# Side-chain swaps in a minibinder against a Bacillales acetyltransferase

The target acetyltransferase sequence: MQIKKGTNKFYVGEDENNFLAQMTYVPSGEGMIIIDHTEVSDELRGQHVGKDLVEAGVTYARENNLKIVPLCPFAKSVFDKTPEYEDVLKN

The starting 65-residue binder: SKFEKTFGLKKEHIDEMMKYAKANSLESFKKYAIQFVSPDRLKHAGDNLDIFLFYMYLRFRRGEQ

Modelled complex:
């Protein structure tokens, strides 16, 4: 599945307003982004799209020298299970 | 709004908190807003009420719900 970047989000779909999955974030203005929502349509269930969305967010944070606050419960669980993402995790 | 649907907050409380956030400091907002945030809503904010209050402040200062 191709992960695309939109305005304050990553998504899978035709465009950022017609998506089958998305992960949204809020820029803090402090070198930090807050992941506040993740949703995956039933059509993509079982394809690990949620994890791929988080991975895209981590890559984005690394490329832009940002830290991530995983406020969304799904994103939080991925970070808890993925020590490799510690470099971008905000304490 | 996301605060109504995802976090279960009442529209009237959201309106009051947004008005307060636009006129007051983050620390004053946190003290004010805690009366509207139940412990049950912390599940969506992860383990930290402080982070959730900060997040609300950022959204409200930007006119977002």
């Amino acid at each position: 599945m191709q992960i695309k970047k939109g305005t304050n989000k990553f998504y899978v779909g035709e465009d950022e307003n017609n998506f089958l999955a998305q992960m949204t974030y809020v820029p803090s203005g402090e070198g930090m982004i807050i992941i506040d929502h993740t949703e995956v349509s039933d059509e993509l269930r079982g394809q690990h799209v949620g994890k791929d969305l988080v991975e895209a967010g981590v890559t984005y944070a690394r490329e832009n020298n940002l830290k991530i606050v995983p406020l969304c419960p799904f994103a939080k669980s991925v970070f808890d299970k993925t020590p490799e993402y510690e470099d971008v995790l905000k304490n | 709004s996301k605060f109504e649907k995802t976090f279960g907050l009442k529209k009237e409380h959201i309106d009051e908190m947004m008005k307060y956030a636009k006129a007051n400091s983050l620390e004053s907002f946190k003290k004010y807003a805690i009366q509207f945030v139940s412990p049950d809503r912390l599940k969506h904010a992860g383990d930290n009420l402080d982070i959730f209050l900060f997040y609300m402040y950022l959204r409200f200062r930007r006119g977002e719900q």

The starting site lies mainly on the target's strands. From the binder's fifth helix, Y55 rests against target V26, I34, D36 and L71 and hydrogen-bonds to that aspartate, while binder I51 meets target V69. Binder K2 and R59 form salt bridges with target D36, and K2 also touches target H37.

All structures and binding effects here come from computation rather than experiment. Each mutant is built on the best design so far, and residues belong to the binder unless labelled as the target's.

## Y55E

This swap puts an acid in place of the tyrosine that hydrogen-bonds to target D36. According to the structural model, it decreases binding. No reliable bound arrangement emerges, plausibly because glutamate removes the ring and repels the aspartate. Y55 stays.

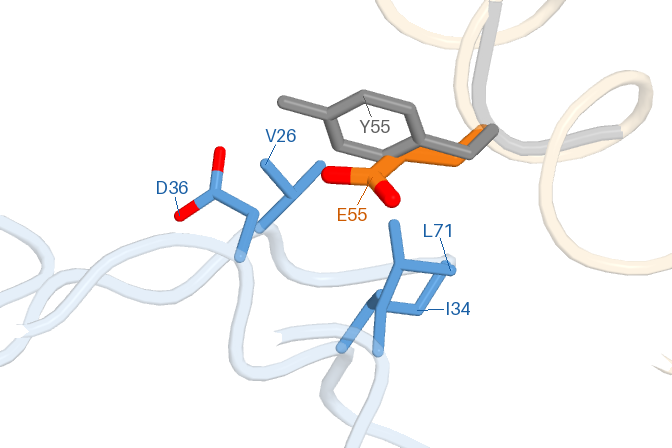
Y55E overlaid on the earlier pose, with the old side chain gray, the new one orange, and target V26, I34, D36 and L71 blue. In every panel, a dashed line is a polar contact in that particular model; a bond that most other predictions lack is treated as absent in the text.

## Y32L+R62A

Y32, in helix 3, has no stable target contact, while R62, in helix 5, grazes target V26 and P27. Compared with the best design so far, this mutant shows a loss of predicted affinity. Its placement is uncertain, and the contacts do not explain why.

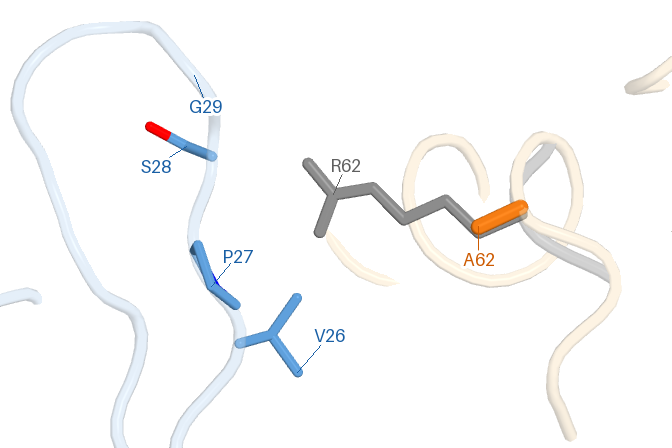
R62A overlaid on the earlier pose, near target V26, P27, S28 and G29.

## Y55K

Lysine replaces the ring lying against target V26, I34, D36 and L71. As a result, predicted affinity decreases. The mutant finds no dependable pose, suggesting that a charge complementary to the aspartate cannot replace tyrosine's shape and hydrogen bond.

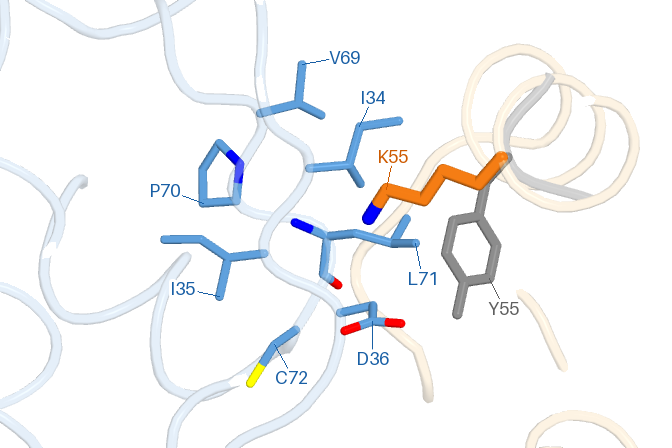
Y55K overlaid on the earlier pose, with target residues including I34, D36 and L71.

## K43Y+I51V+Y55W

K43, in helix 4, lacks a steady partner, I51 touches target V69, and Y55 bonds to target D36. The model predicts weaker binding for these swaps. Docking becomes uncertain, perhaps because valine reaches less far and tryptophan fits poorly, but their effects cannot be separated.

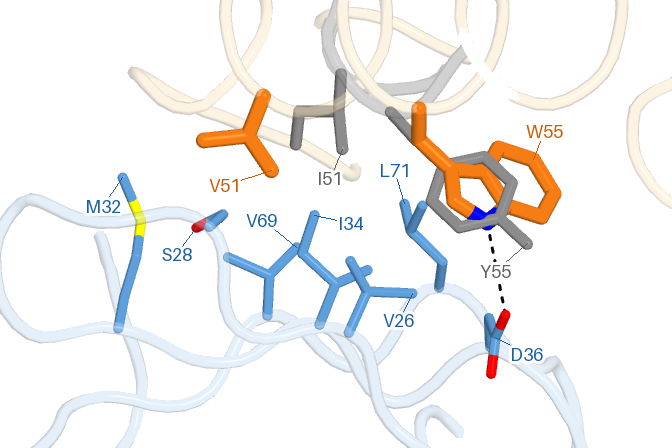
I51V+Y55W, with target residues including I34, D36, V69 and L71.

## F54D+R62N

In helix 5, F54 brushes target M32, and R62 brushes target V26 and P27. The mutant shows about the same computed affinity as the best design so far and is not kept. Neither new residue holds a contact, and Y55 loses target V26 and I34, so these interactions seem dispensable.

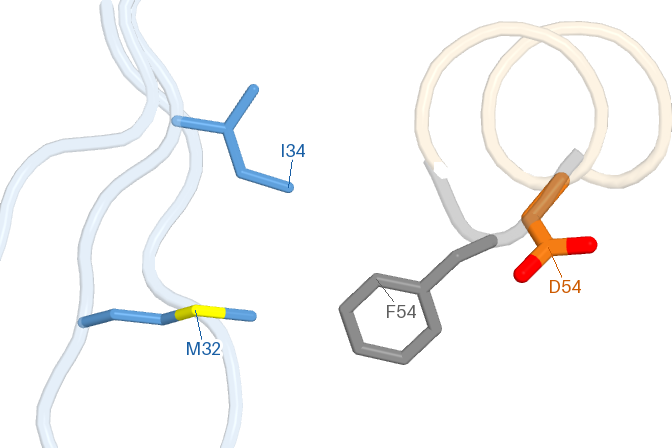
F54D beside target M32 and I34.

## I34V+R62A

The binder's own I34, in helix 3, has no lasting contact, and R62 skims target V26 and P27. With both swapped, predicted affinity holds, and the starting design remains. Neither replacement engages the target. Since R62A is tolerated here, Y32L is the likelier cause of the earlier loss.

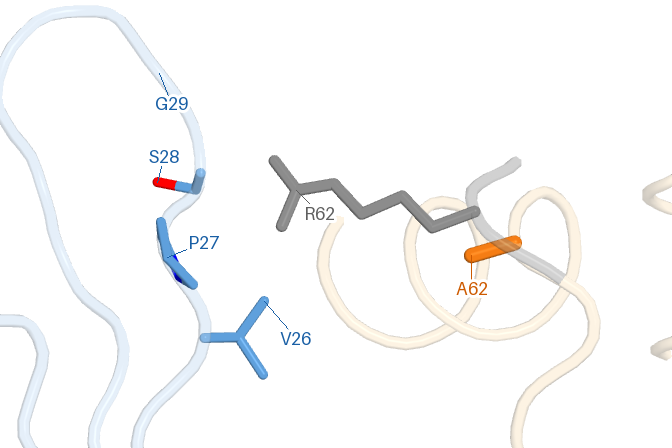
R62A near target V26, P27, S28 and G29.

## V37L+H44Q

Neither V37, in a loop, nor H44, in helix 4, consistently touches the target. In the model, these swaps leave binding essentially unaffected and are not adopted. Q44 and F7 now reach target P73 while Y55 loses target V26 and I34, so gains and losses may cancel.

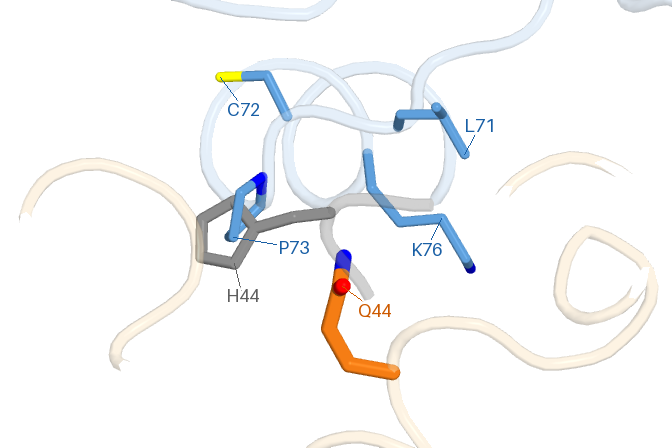
H44Q near target L71, C72, P73 and K76, with the old binder overlaid on the new pose.

## H44N+Y55F+R62M

H44 has no steady partner, Y55 hydrogen-bonds to target D36, and R62 grazes target V26 and P27. Against the best design so far, the mutant loses predicted affinity. It cannot be placed reliably. Phenylalanine's lack of a hydroxyl is a plausible cause, though the other swaps may contribute.

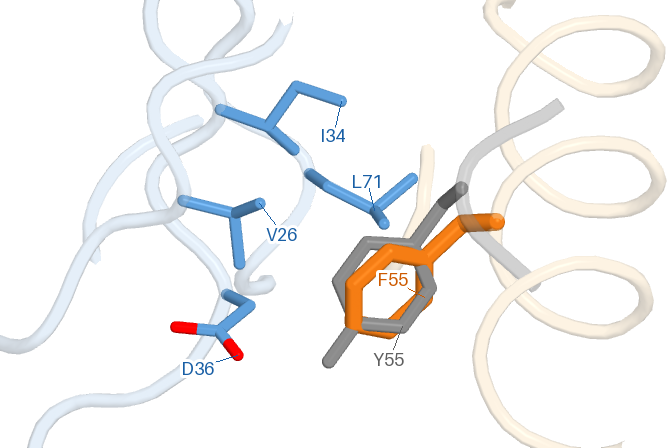
Y55F among target V26, I34, D36 and L71.

## L58N

L58, in helix 5, lightly touches target S28. With asparagine there, computed affinity holds, and the swap is not kept. N58 has no stable contact, Y55 loses target V26 and I34, and R59 loses its salt bridge to target D36, which therefore appears nonessential.

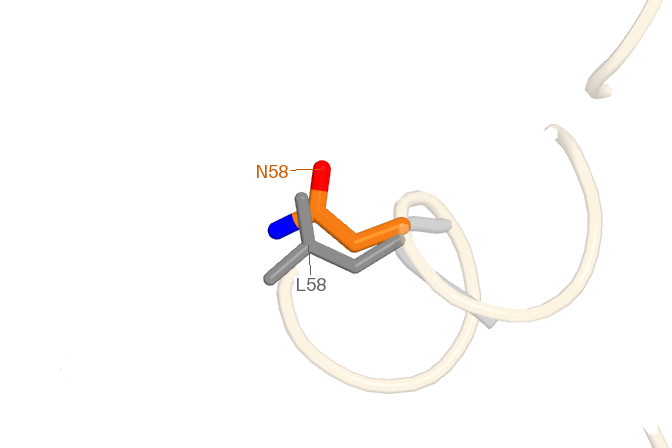
L58N, with the old binder overlaid on the new pose and no target residue close enough to draw.

## E16I

E16 sits in helix 2 without a steady target contact. According to the model, isoleucine leaves binding about the same, probably because it makes no contact either. The starting design stays.

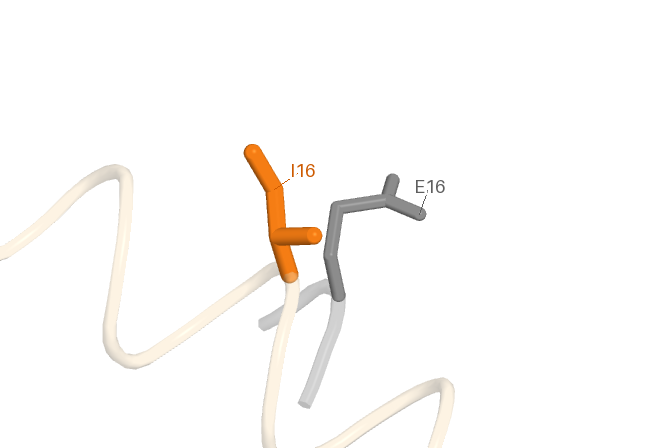
E16I, with no target residue close enough to draw.

## K43V+G46I+Y55S

K43 and the loop residue G46 have no regular partners, whereas Y55 lies against target V26, I34, D36 and L71. This mutant has lower predicted affinity than the best design so far. Its pose is unresolved. Serine retains a hydroxyl but is probably too short to stand in for tyrosine, although this swap is not isolated.

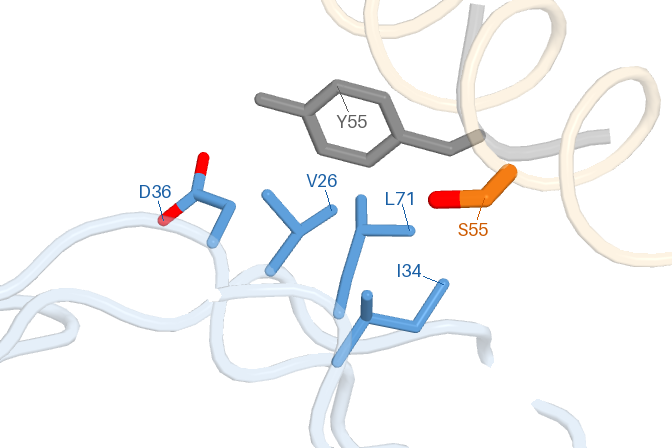
Y55S overlaid on the earlier pose, among target V26, I34, D36 and L71.

## K2R+F3M+R41M

In helix 1, K2 pairs with target D36 and touches target H37. Its neighbour F3 lacks stable contacts, as does R41 in helix 4. As a result of these swaps, predicted affinity increases, and all three are carried forward.

R2 keeps lysine's partners, and neither methionine engages the target. Elsewhere, N48 gains target V69 and I51 gains target I34. Arginine's broad charged group may suit the aspartate, or the binder may sit more snugly, but no single swap can take the credit.

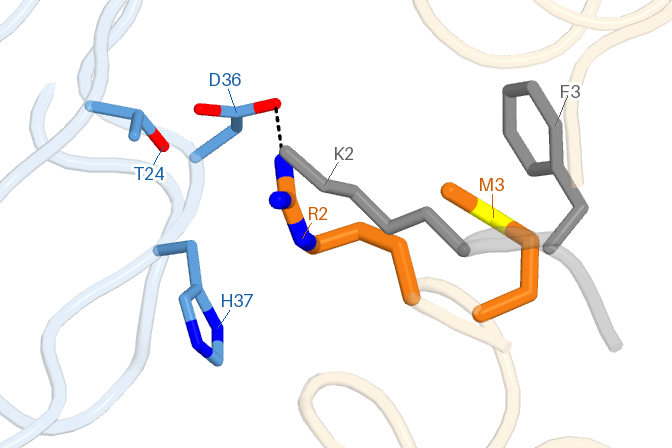
K2R+F3M beside target T24, D36 and H37.

## R2L+T6H

R2 forms a salt bridge with target D36, while T6, also in helix 1, hydrogen-bonds to target H37 and touches target C72. In the model, these swaps greatly decrease binding. No convincing pose remains, possibly because leucine cannot pair with the aspartate and histidine cannot reproduce threonine's compact geometry.

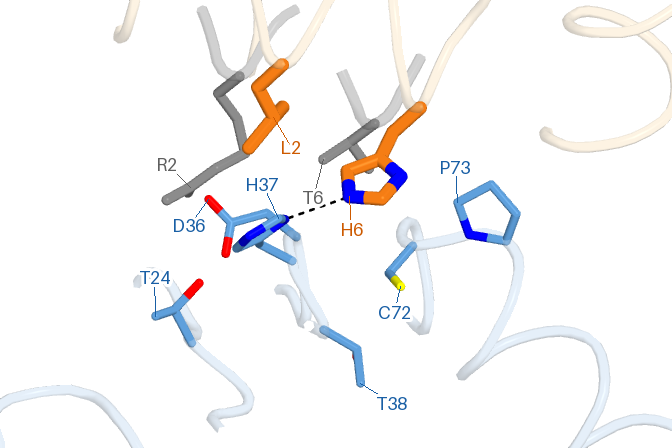
R2L+T6H, with target residues including D36, H37 and C72.

## F7R+H44Y+Y55R

F7, in helix 1, lies against target L71 and C72, H44 grazes target K76, and Y55 bonds to target D36. Compared with the best design so far, the mutant shows a large loss of predicted affinity. Its placement is unreliable, perhaps because two charges replace rings that cover nonpolar surface.

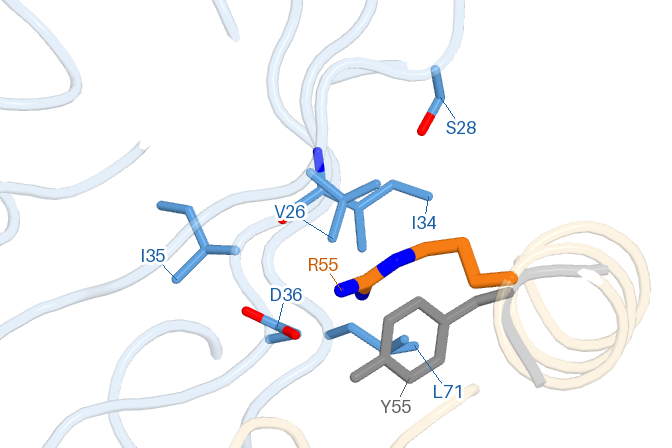
Y55R overlaid on the earlier pose, with target residues including V26, I34, D36 and L71.

## T6M+Y55F

T6 and Y55 hydrogen-bond to target H37 and D36, respectively. With these swaps, computed affinity falls steeply. The model settles on no clear complex. Neither replacement can preserve its predecessor's side-chain hydrogen bonding, suggesting that nonpolar bulk alone is insufficient at one or both positions.

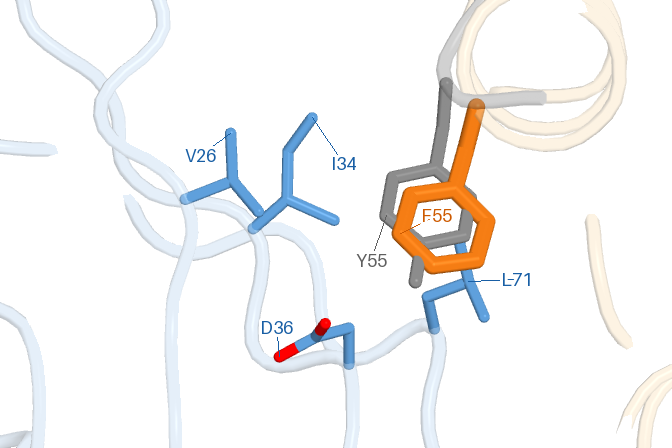
Y55F beside target V26, I34, D36 and L71.

## F54E+Y57R

Neither F54 nor Y57, both in helix 5, has a steady target contact in the current design. According to the model, the pair of swaps increases binding, and both are kept. The new residues also lack stable target partners, so contacts do not explain the gain. Opposite charges three positions apart might stabilize the helix.

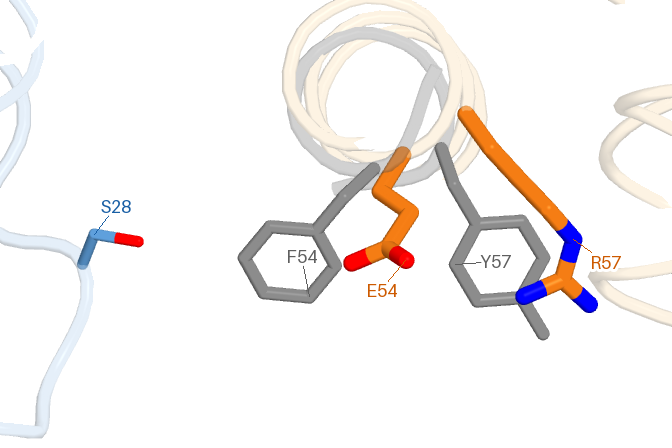
F54E+Y57R near target S28.

## H44E+I51A+Y55K

H44 now touches target P73, I51 meets target I34 and V69, and Y55 engages target D36 and L71. Relative to the best design so far, this mutant has far lower predicted affinity. No trustworthy pose emerges. Y55K is already unfavorable alone, and trimming I51 probably removes further packing.

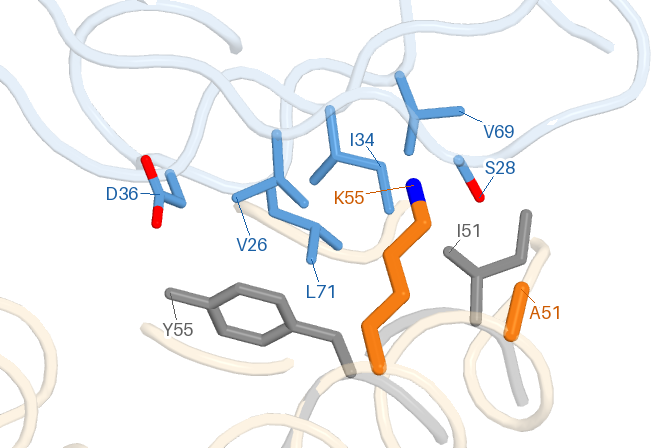
I51A+Y55K overlaid on the earlier pose, with target residues including I34, D36, V69 and L71.

## H44V

Valine replaces the histidine resting against target P73. As a result, predicted affinity increases, and the swap is kept. V44 contacts both P73 and K76 on a target helix, although R2 loses a hydrogen bond to target T24. A compact nonpolar group probably suits the proline ring and the lysine's hydrocarbon stem.

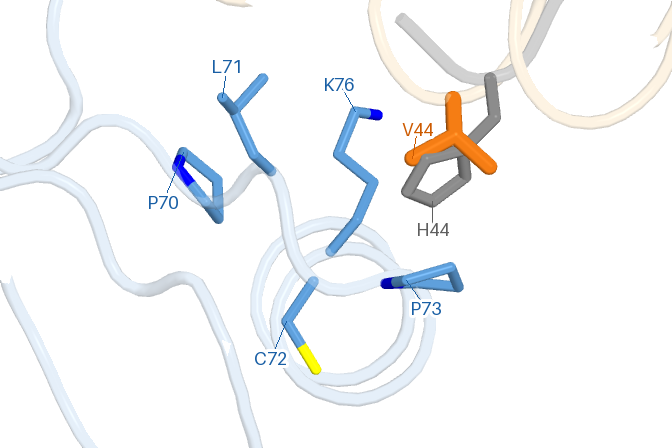
H44V beside target P70, L71, C72, P73 and K76.

## What this target wants from a binder

The best design overall carries K2R+F3M+R41M+H44V+F54E+Y57R. It is predicted to bind far better than the start, with a confidently modelled interface.

Its sequence: SRMEKTFGLKKEHIDEMMKYAKANSLESFKKYAIQFVSPDMLKVAGDNLDIFLEYMRLRFRRGEQ

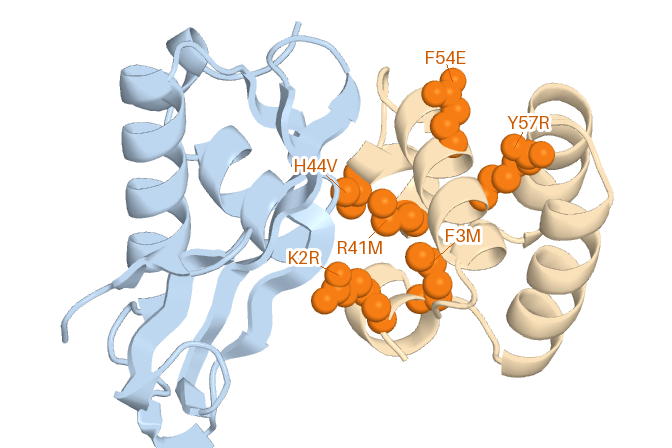
The final complex, with the target pale blue, the binder pale orange, and side chains that differ from the start as orange spheres.

The predictions favor polar partners for target D36 and H37. Tyrosine at 55 bonds to the aspartate while covering target V26 and L71, and every mutant replacing it fares worse. Arginine at 2 supplies a salt bridge to the same aspartate, and threonine at 6 bonds to the histidine.

Around this core, the predictions favor mostly nonpolar packing: F7 and F52 against target L71, I51 against target I34, V69 and K90, and a small hydrophobic residue, V44, against target P73 and K76. Loop residue N48 adds contact with target V69. Charged E54 and R57 are favored together despite having no steady target contact.

The modelled losses argue against replacing Y55, even with a positive charge aimed at target D36. Less directly, because those swaps come in groups, they also caution against stripping the polar contacts at 2 and 6, placing a charge at 7, or shortening I51.